# Editing a nanobody against an RCK C-terminal domain-containing protein

The target was the RCK C-terminal domain-containing protein of *Prolixibacter bellariivorans*.

Target sequence: MLIPKQNNILNEIPNLEIIALKVEPISPLISQSLAEVQFRRTCGVTLLALKRGEELHEHPPANTIFREGDIAYVLGKPEQVARAVELFAHAGAE

Starting nanobody, numbered sequentially rather than by an antibody scheme: DVQLVESGGGLVQPGGSLRLSCAASESLSSIYNVAWYRQGPGEQRELVAVINNRGGTFYADSVKGRFTISRDNAKNMVYLLMSNLRPEDTAVYYCNRWGRGPWGQGTQVTVSS

Modelled complex:
Amino acid sequence: MLIPKQNNILNEIPNLEIIALKVEPISPLISQSLAEVQFRRTCGVTLLALKRGEELHEHPPANTIFREGDIAYVLGKPEQVARAVELFAHAGAE
Amino acid sequence: DVQLVESGGGLVQPGGSLRLSCAASESLSSIYNVAWYRQGPGEQRELVAVINNRGGTFYADSVKGRFTISRDNAKNMVYLLMSNLRPEDTAVYYCNRWGRGPWGQGTQVTVSS
Repeated sequence: MLIPKQNNILNEIPNLEIIALKVEPISPLISQSLAEVQFRRTCGVTLLALKRGEELHEHPPANTIFREGDIAYVLGKPEQVARAVELFAHAGAE
Repeated sequence: DVQLVESGGGLVQPGGSLRLSCAASESLSSIYNVAWYRQGPGEQRELVAVINNRGGTFYADSVKGRFTISRDNAKNMVYLLMSNLRPEDTAVYYCNRWGRGPWGQGTQVTVSS
């Protein structure tokens, strides 16, 4: 019977972030579908949900089209999230 | 149906520069996004840069700071200015409506001494 290494468990936990990103008016995302953008290949992030107005759409289908003002909830490592921020056309410091 | 045709590829030394052109067959102003992709030997096609018709851009990490995408709606042209080229930039480059429509023949860029 093997005894688990407690310190190695903490080192194996991924450094993941969930962040909300708004589709800004200058974003290339406007009018593109989830299938076309390919977030995992483009930025490395996973799209968890899309908020449009007061509606939250978990597991949005691949043919969902982004609109200005949509809020996307994305999961990724800090460097992946930073690249997603650029795609949503957030100012880098914001 | 808008056709996008790539040109401007060639052989260039490392550290050199090259400007690729993407010519639209009809009014470019009706096309929201234009993207450049590239495909190196044995690689899958990958996104390089995107430009929309409002001045928004996005660049892959591997080219950020070295490549500049630009757009001239009056001339129906999208450009990719590539600077400080490296051997790993060797690829066939394609312009496309960010995953929409057919792929063109592309234009070969070879970075070699």

All structures and effects on binding described here are computed estimates, and none was measured.

## G55Y

With G55Y in the binder's CDR2 loop, predicted binding went down. Gly55 had no consistent contact with the target, and tyrosine only grazed target Ala91. The contacts did not explain the loss, though the loop may have needed glycine's flexibility. The starting design remained the reference, the design to beat.

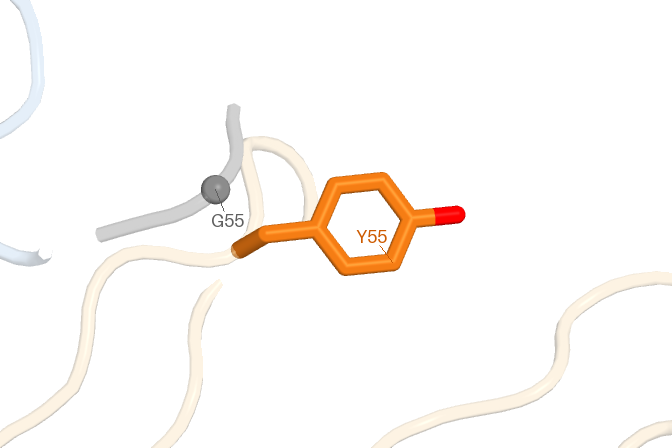
G55Y, with the old residue in gray and the new in orange; target residues, blue in close-ups, are too distant to appear. Dashes in these pictures mark polar contacts in a single prediction; only those that persist from model to model count as bonds in the text.

## N52H

The consequence of N52H was greatly weakened predicted binding. In CDR2, Asn52 had hydrogen-bonded to the backbone of target Ile26 and Ser27 while resting against Pro28. Histidine touched Ile26 and Pro28 but made neither bond, and binder Tyr32 lost its contacts too. The larger ring probably could not reproduce the amide's geometry.

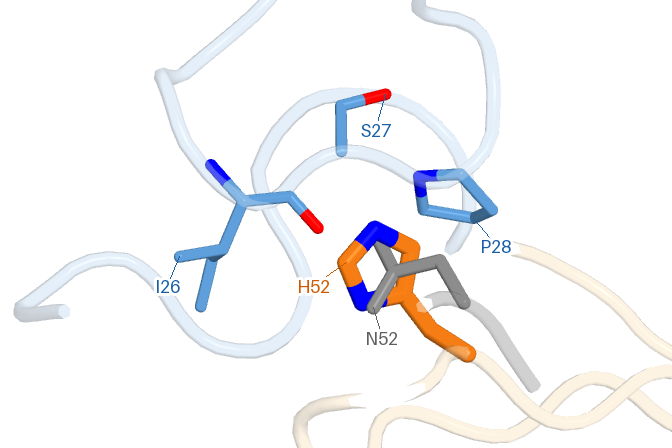
N52H beside target Ile26, Ser27 and Pro28.

## Y32E

Against the reference, Y32E was predicted to bind more strongly, and it was carried forward. In CDR1, Tyr32 had bonded to the backbone of target Ser27 and lain against Pro28 and Ile30, whereas glutamate merely brushed Ile30 and Ser31. Binder Arg54 picked up a bond to the Ser27 backbone, while binder Trp98 lost touch with target Leu87. With more contact lost than gained, the improvement had no clear explanation.

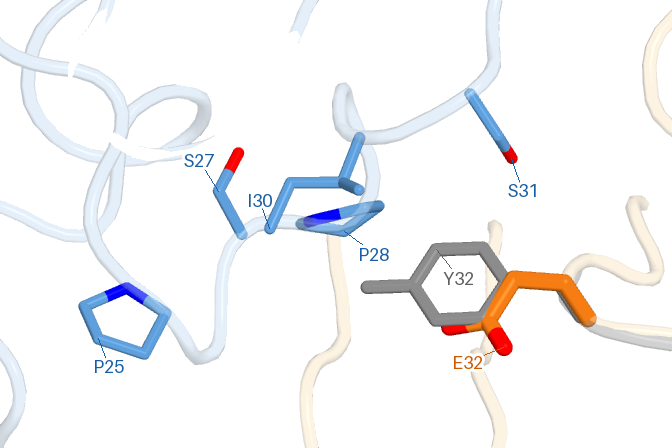
Y32E with target Pro25, Ser27, Pro28, Ile30 and Ser31.

## R54F

What happened with R54F was that predicted binding fell sharply. Arg54, in CDR2, had hydrogen-bonded to the backbone of target Pro25 and Ser27, which a phenylalanine side chain cannot do. That was a plausible cause, but the variant could not be placed reliably on the target.

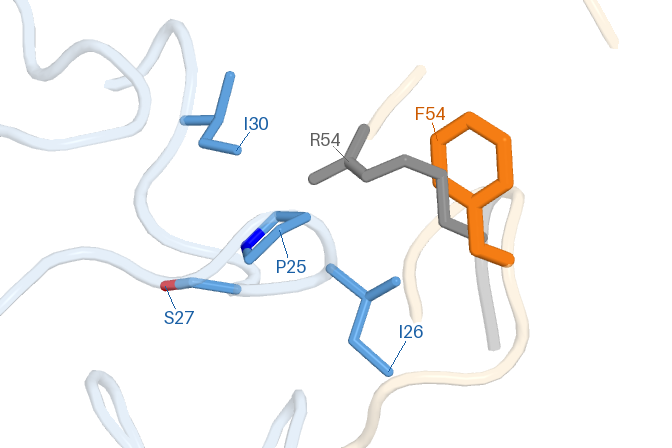
R54F with target Pro25, Ile26, Ser27 and Ile30.

## N33I

For N33I, the prediction was much weaker binding than the reference. Asn33, in CDR1, had hydrogen-bonded to target Gln32 and the backbone of Pro28. Isoleucine touched both residues but bonded to neither. Binder Trp98 gained a bond to the backbone of target Glu36, apparently too little to make up for the missing amide.

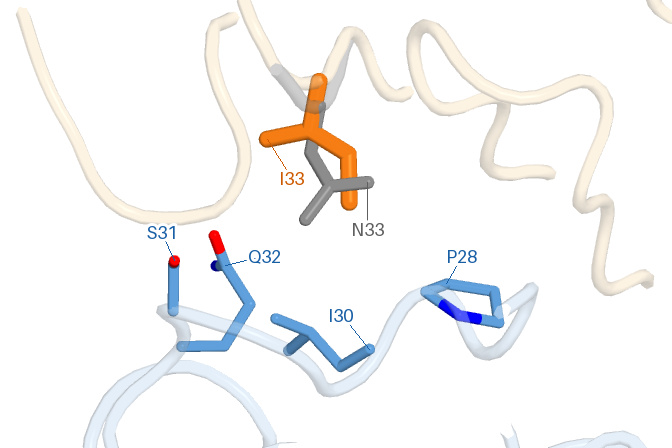
N33I with target Pro28, Ile30, Ser31 and Gln32.

## R100K

When R100K was made in CDR3, predicted binding went up, and this variant became the reference. Like arginine, lysine bonded to the backbone of target Ser31 and lay against Glu36 in a salt bridge. Binder Phe58 and Trp98 gained packing against target Cys43 and Leu87, respectively. Perhaps the smaller charged group let the wider interface settle closer.

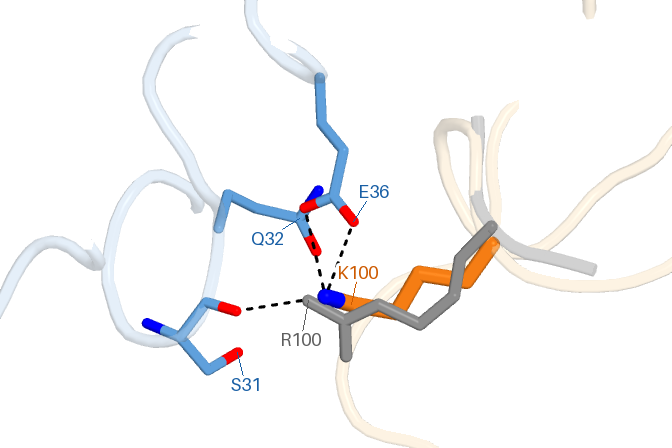
R100K beside target Ser31, Gln32 and Glu36.

## N52F

N52F resulted in far weaker predicted binding. The binder adopted a different pose, with Phe52 against target Gln32 and Glu36 instead of the Ile26 to Pro28 stretch that asparagine had held. A bulky ring with no hydrogen-bonding group presumably did not suit the original site.

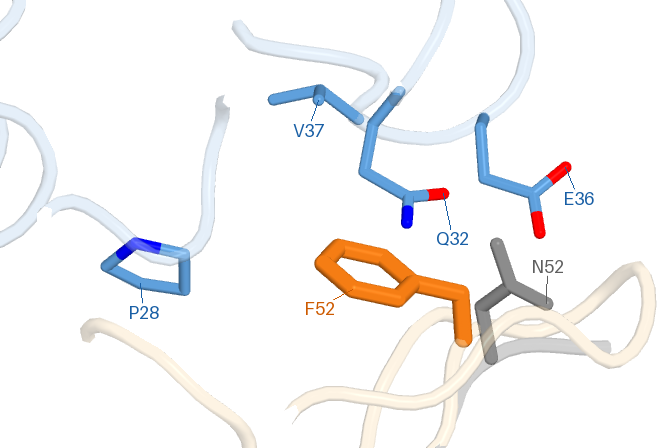
N52F, with the old binder overlaid on the variant's pose, near target Pro28, Gln32, Glu36 and Val37.

## G56W

Compared with the reference, G56W was about equivalent in predicted binding and was not kept. Gly56, in CDR2, had scarcely reached target Ile26 and Pro28. Tryptophan pressed against Pro28 and Leu87 and bonded to the Glu86 backbone. However, binder Asn52 lost its bond to target Ile26, and binder Arg54 traded its Pro25 and Ser27 bonds for one to Ile26. Gains and losses may have cancelled.

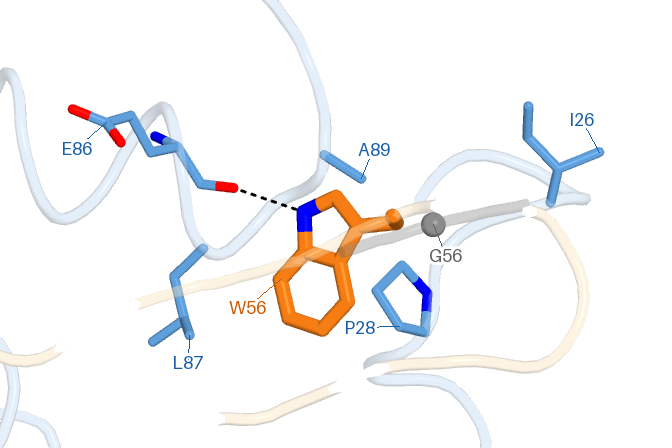
G56W with target Ile26, Pro28, Glu86, Leu87 and Ala89.

## F58L

With F58L, expected binding dropped steeply, and no dependable pose emerged. Phe58, in CDR2, had spanned two helical stretches of the target, touching Thr42 and Cys43 on one and Glu86 and Leu87 on the other. Leucine is also hydrophobic, but probably lacked the ring's reach and flat surface.

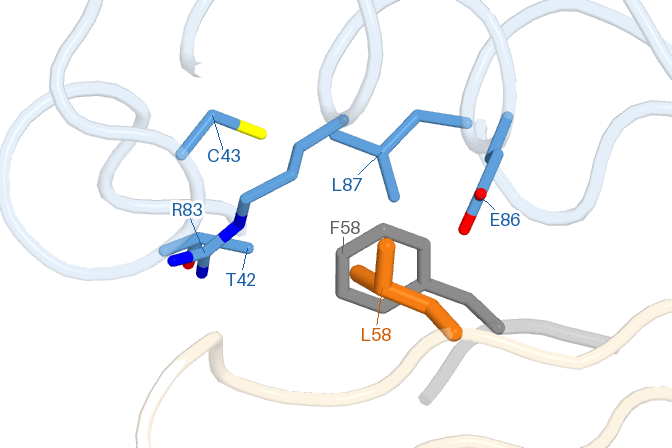
F58L with target Thr42, Cys43, Arg83, Glu86 and Leu87.

## N52M

The prediction for N52M was binding far below the reference, and the complex could not be modelled with confidence. Methionine is flexible, but it has no amide to replace the bonds from binder Asn52 to the backbone of target Ile26 and Ser27. Flexibility alone seemed insufficient.

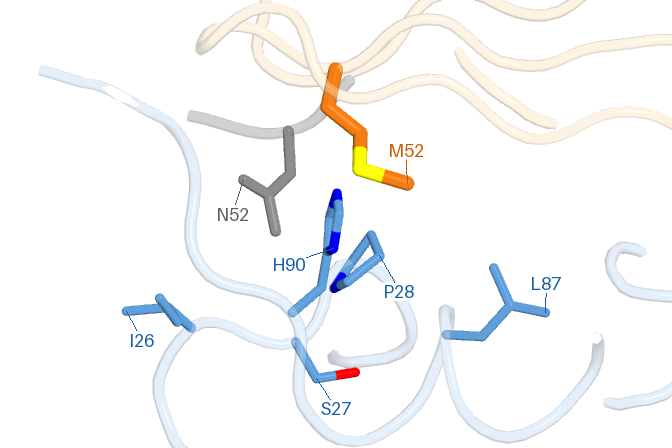
N52M with target Ile26, Ser27, Pro28, Leu87 and His90.

## G56V

Making G56V raised predicted binding, and the edit joined Y32E and R100K in the reference. Valine packed against target Ile26 and Pro28, which glycine had only skimmed. Binder Arg54 gave up its two backbone bonds and leaned on Ile26, while binder Phe58 reached target Arg83. Those shifts had also accompanied tryptophan, but valine preserved the bond from binder Asn52 to Ile26. It likely filled the gap without disturbing that neighbor.

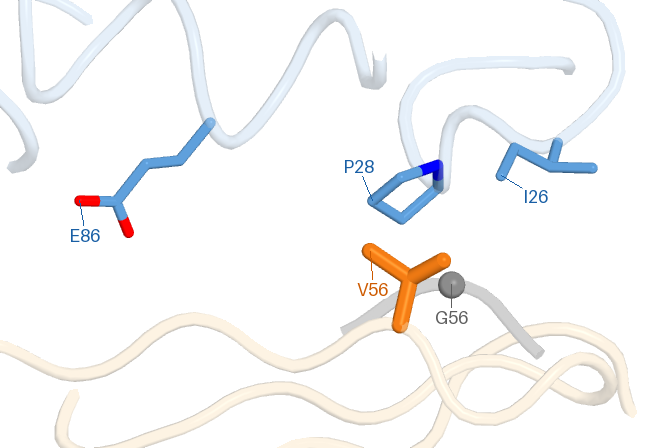
G56V with target Ile26, Pro28 and Glu86.

## N52I

The consequence of N52I was a large loss of predicted binding, with no trustworthy pose. In the reference, binder Asn52 still bonded to the backbone of target Ile26 and touched Pro28. Isoleucine is fairly close in size, which suggested that polarity and shape mattered here as well as bulk.

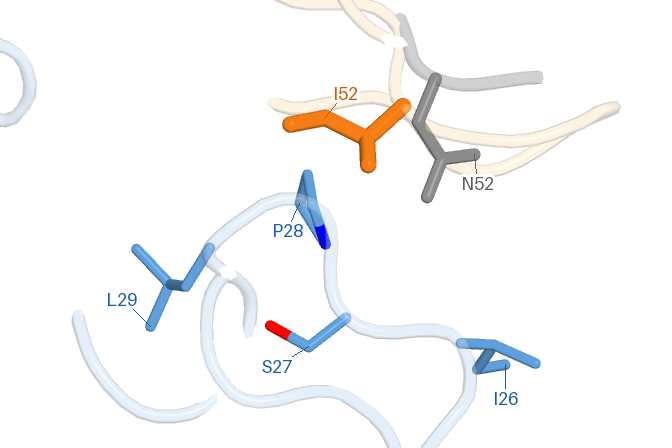
N52I, overlaid on the earlier design's pose, with target Ile26, Ser27, Pro28 and Leu29.

## F58Y

Set against the reference, F58Y was predicted to bind about equally well, so Phe58 stayed. Tyrosine retained packing against target Thr42, Arg83, Glu86 and Leu87, lost Cys43, and added a hydrogen bond to the Thr42 backbone. Binder Trp98 also reached target Leu29. The shared ring seemed to do the work, with no net benefit from the hydroxyl.

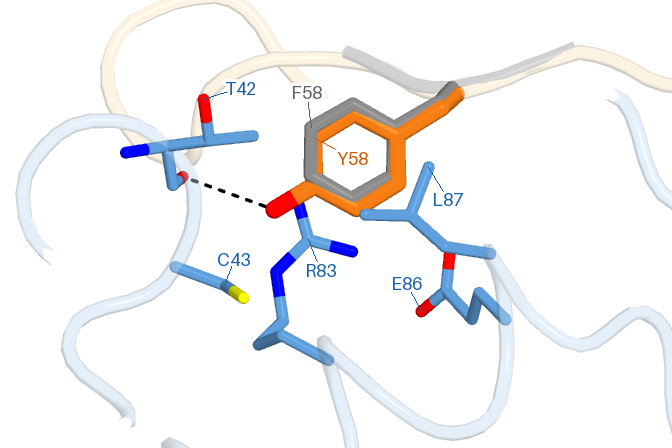
F58Y with target Thr42, Cys43, Arg83, Glu86 and Leu87.

## F58M

What F58M did to predicted binding was to lower it greatly. Methionine kept only target Thr42 and Leu87 among the ring's partners, and the backbone of binder Tyr59 lost its bond to target Arg83. New contact between binder Leu47 and Thr42 apparently did not compensate. As with leucine, the result pointed to a need for an aromatic ring.

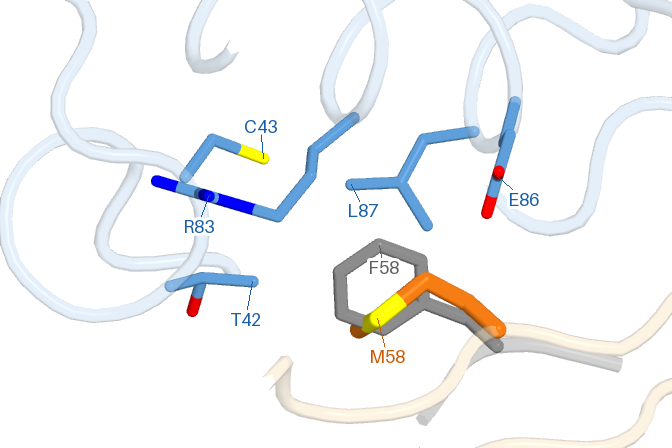
F58M with target Thr42, Cys43, Arg83, Glu86 and Leu87.

## N52T

For N52T, computed binding was weaker than the reference. Threonine still touched target Pro28 but missed the bond to the Ile26 backbone, and binder Val56 lost its contact with Pro28. Being small and polar may have made it less damaging than the other replacements, although it was probably too short to stand in for asparagine.

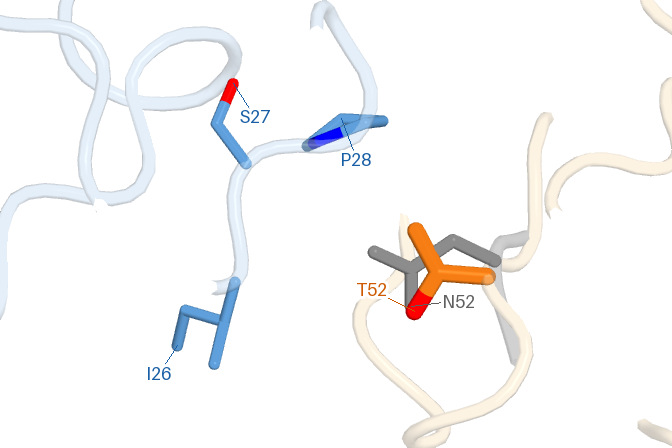
N52T beside target Ile26, Ser27 and Pro28.

## K100Y

When K100Y was made, predicted binding went down. Tyrosine hydrogen-bonded to target Gln38 but gave up lysine's packing and salt bridge with Glu36, along with its bond to the Ser31 backbone. Both lysine and arginine had paired with Glu36, so a positive charge likely suited this spot better than a neutral ring.

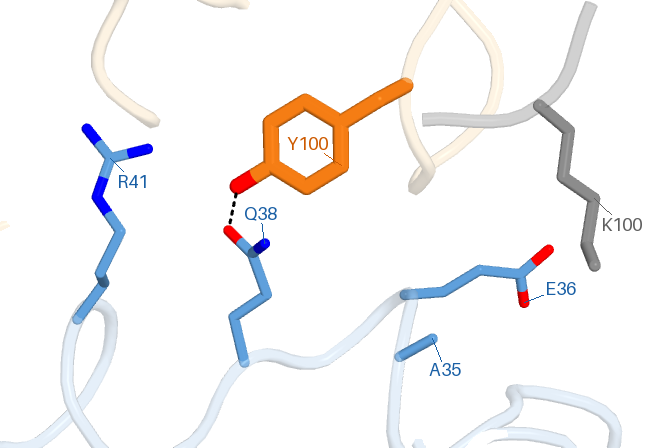
K100Y, with the old binder overlaid on the variant's pose, near target Ala35, Glu36, Gln38 and Arg41.

## Y59R

The result of Y59R was essentially preserved predicted binding, and the edit was not adopted. This CDR2 position bonded to target Arg83 through its own backbone both before and after, which probably explained why it tolerated such a different side chain.

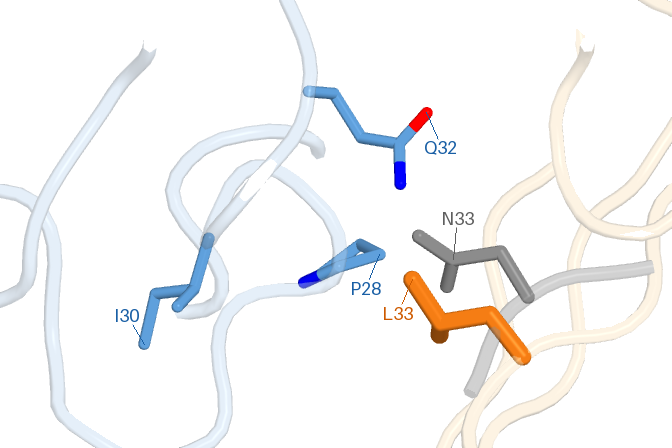
N33L with target Pro28, Ile30 and Gln32.



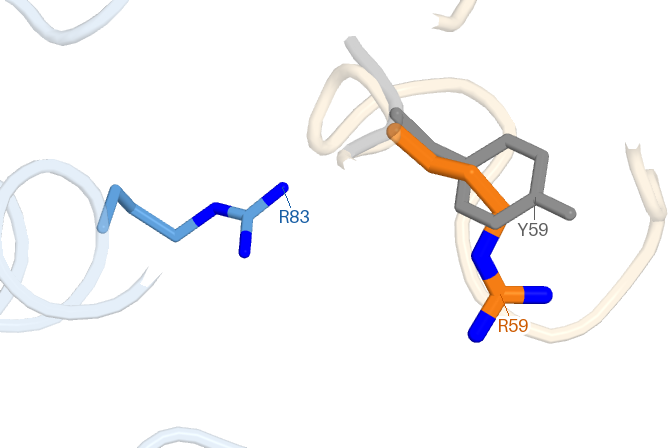
Y59R beside target Arg83.

## Y32E, G56V and R100K together

One further variant, N33L, had been tried between K100Y and Y59R and was predicted to bind far more weakly than the reference. It yielded no reliable pose, presumably because leucine, like isoleucine, could not replace the bonds from binder Asn33 to target Pro28 and Gln32.

The best design overall carried Y32E, G56V and R100K. It was predicted to bind far better than the starting nanobody, with a confidently modelled interface.

Final sequence: DVQLVESGGGLVQPGGSLRLSCAASESLSSIENVAWYRQGPGEQRELVAVINNRGVTFYADSVKGRFTISRDNAKNMVYLLMSNLRPEDTAVYYCNRWGKGPWGQGTQVTVSS

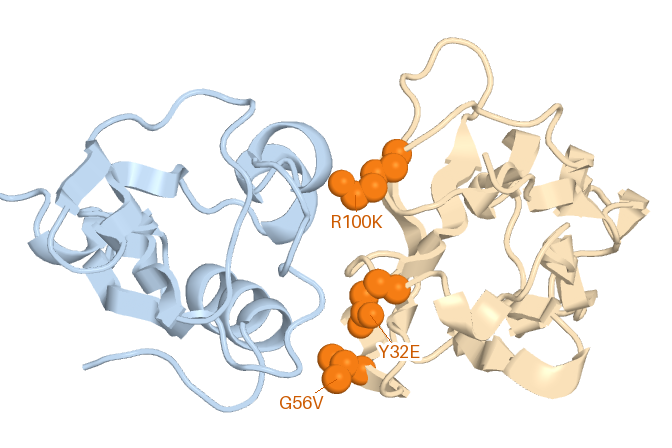
The final complex, with the target pale blue, the binder pale orange and the changed side chains as orange spheres.

## What this target wants from a binder

Along the target loop from Ile26 to Gln32, the predictions favor asparagines at binder positions 33 and 52, where they hydrogen-bond to the backbone. Nearby, they prefer compact, hydrophobic valine at 56, arginine over phenylalanine at 54 and, for unclear reasons, glutamate over tyrosine at 32.

Against the target's helices, they favor phenylalanine or tyrosine at binder position 58 and a positive charge, preferably lysine, at 100 facing target Glu36. Binder Trp98 provided broad packing, and binder Asp61 and Lys64 formed salt bridges with target Arg83 and Glu86, respectively, though no edit tested these three.

The predictions argue against replacing either asparagine, using leucine or methionine at 58, or putting tyrosine at 55 or 100.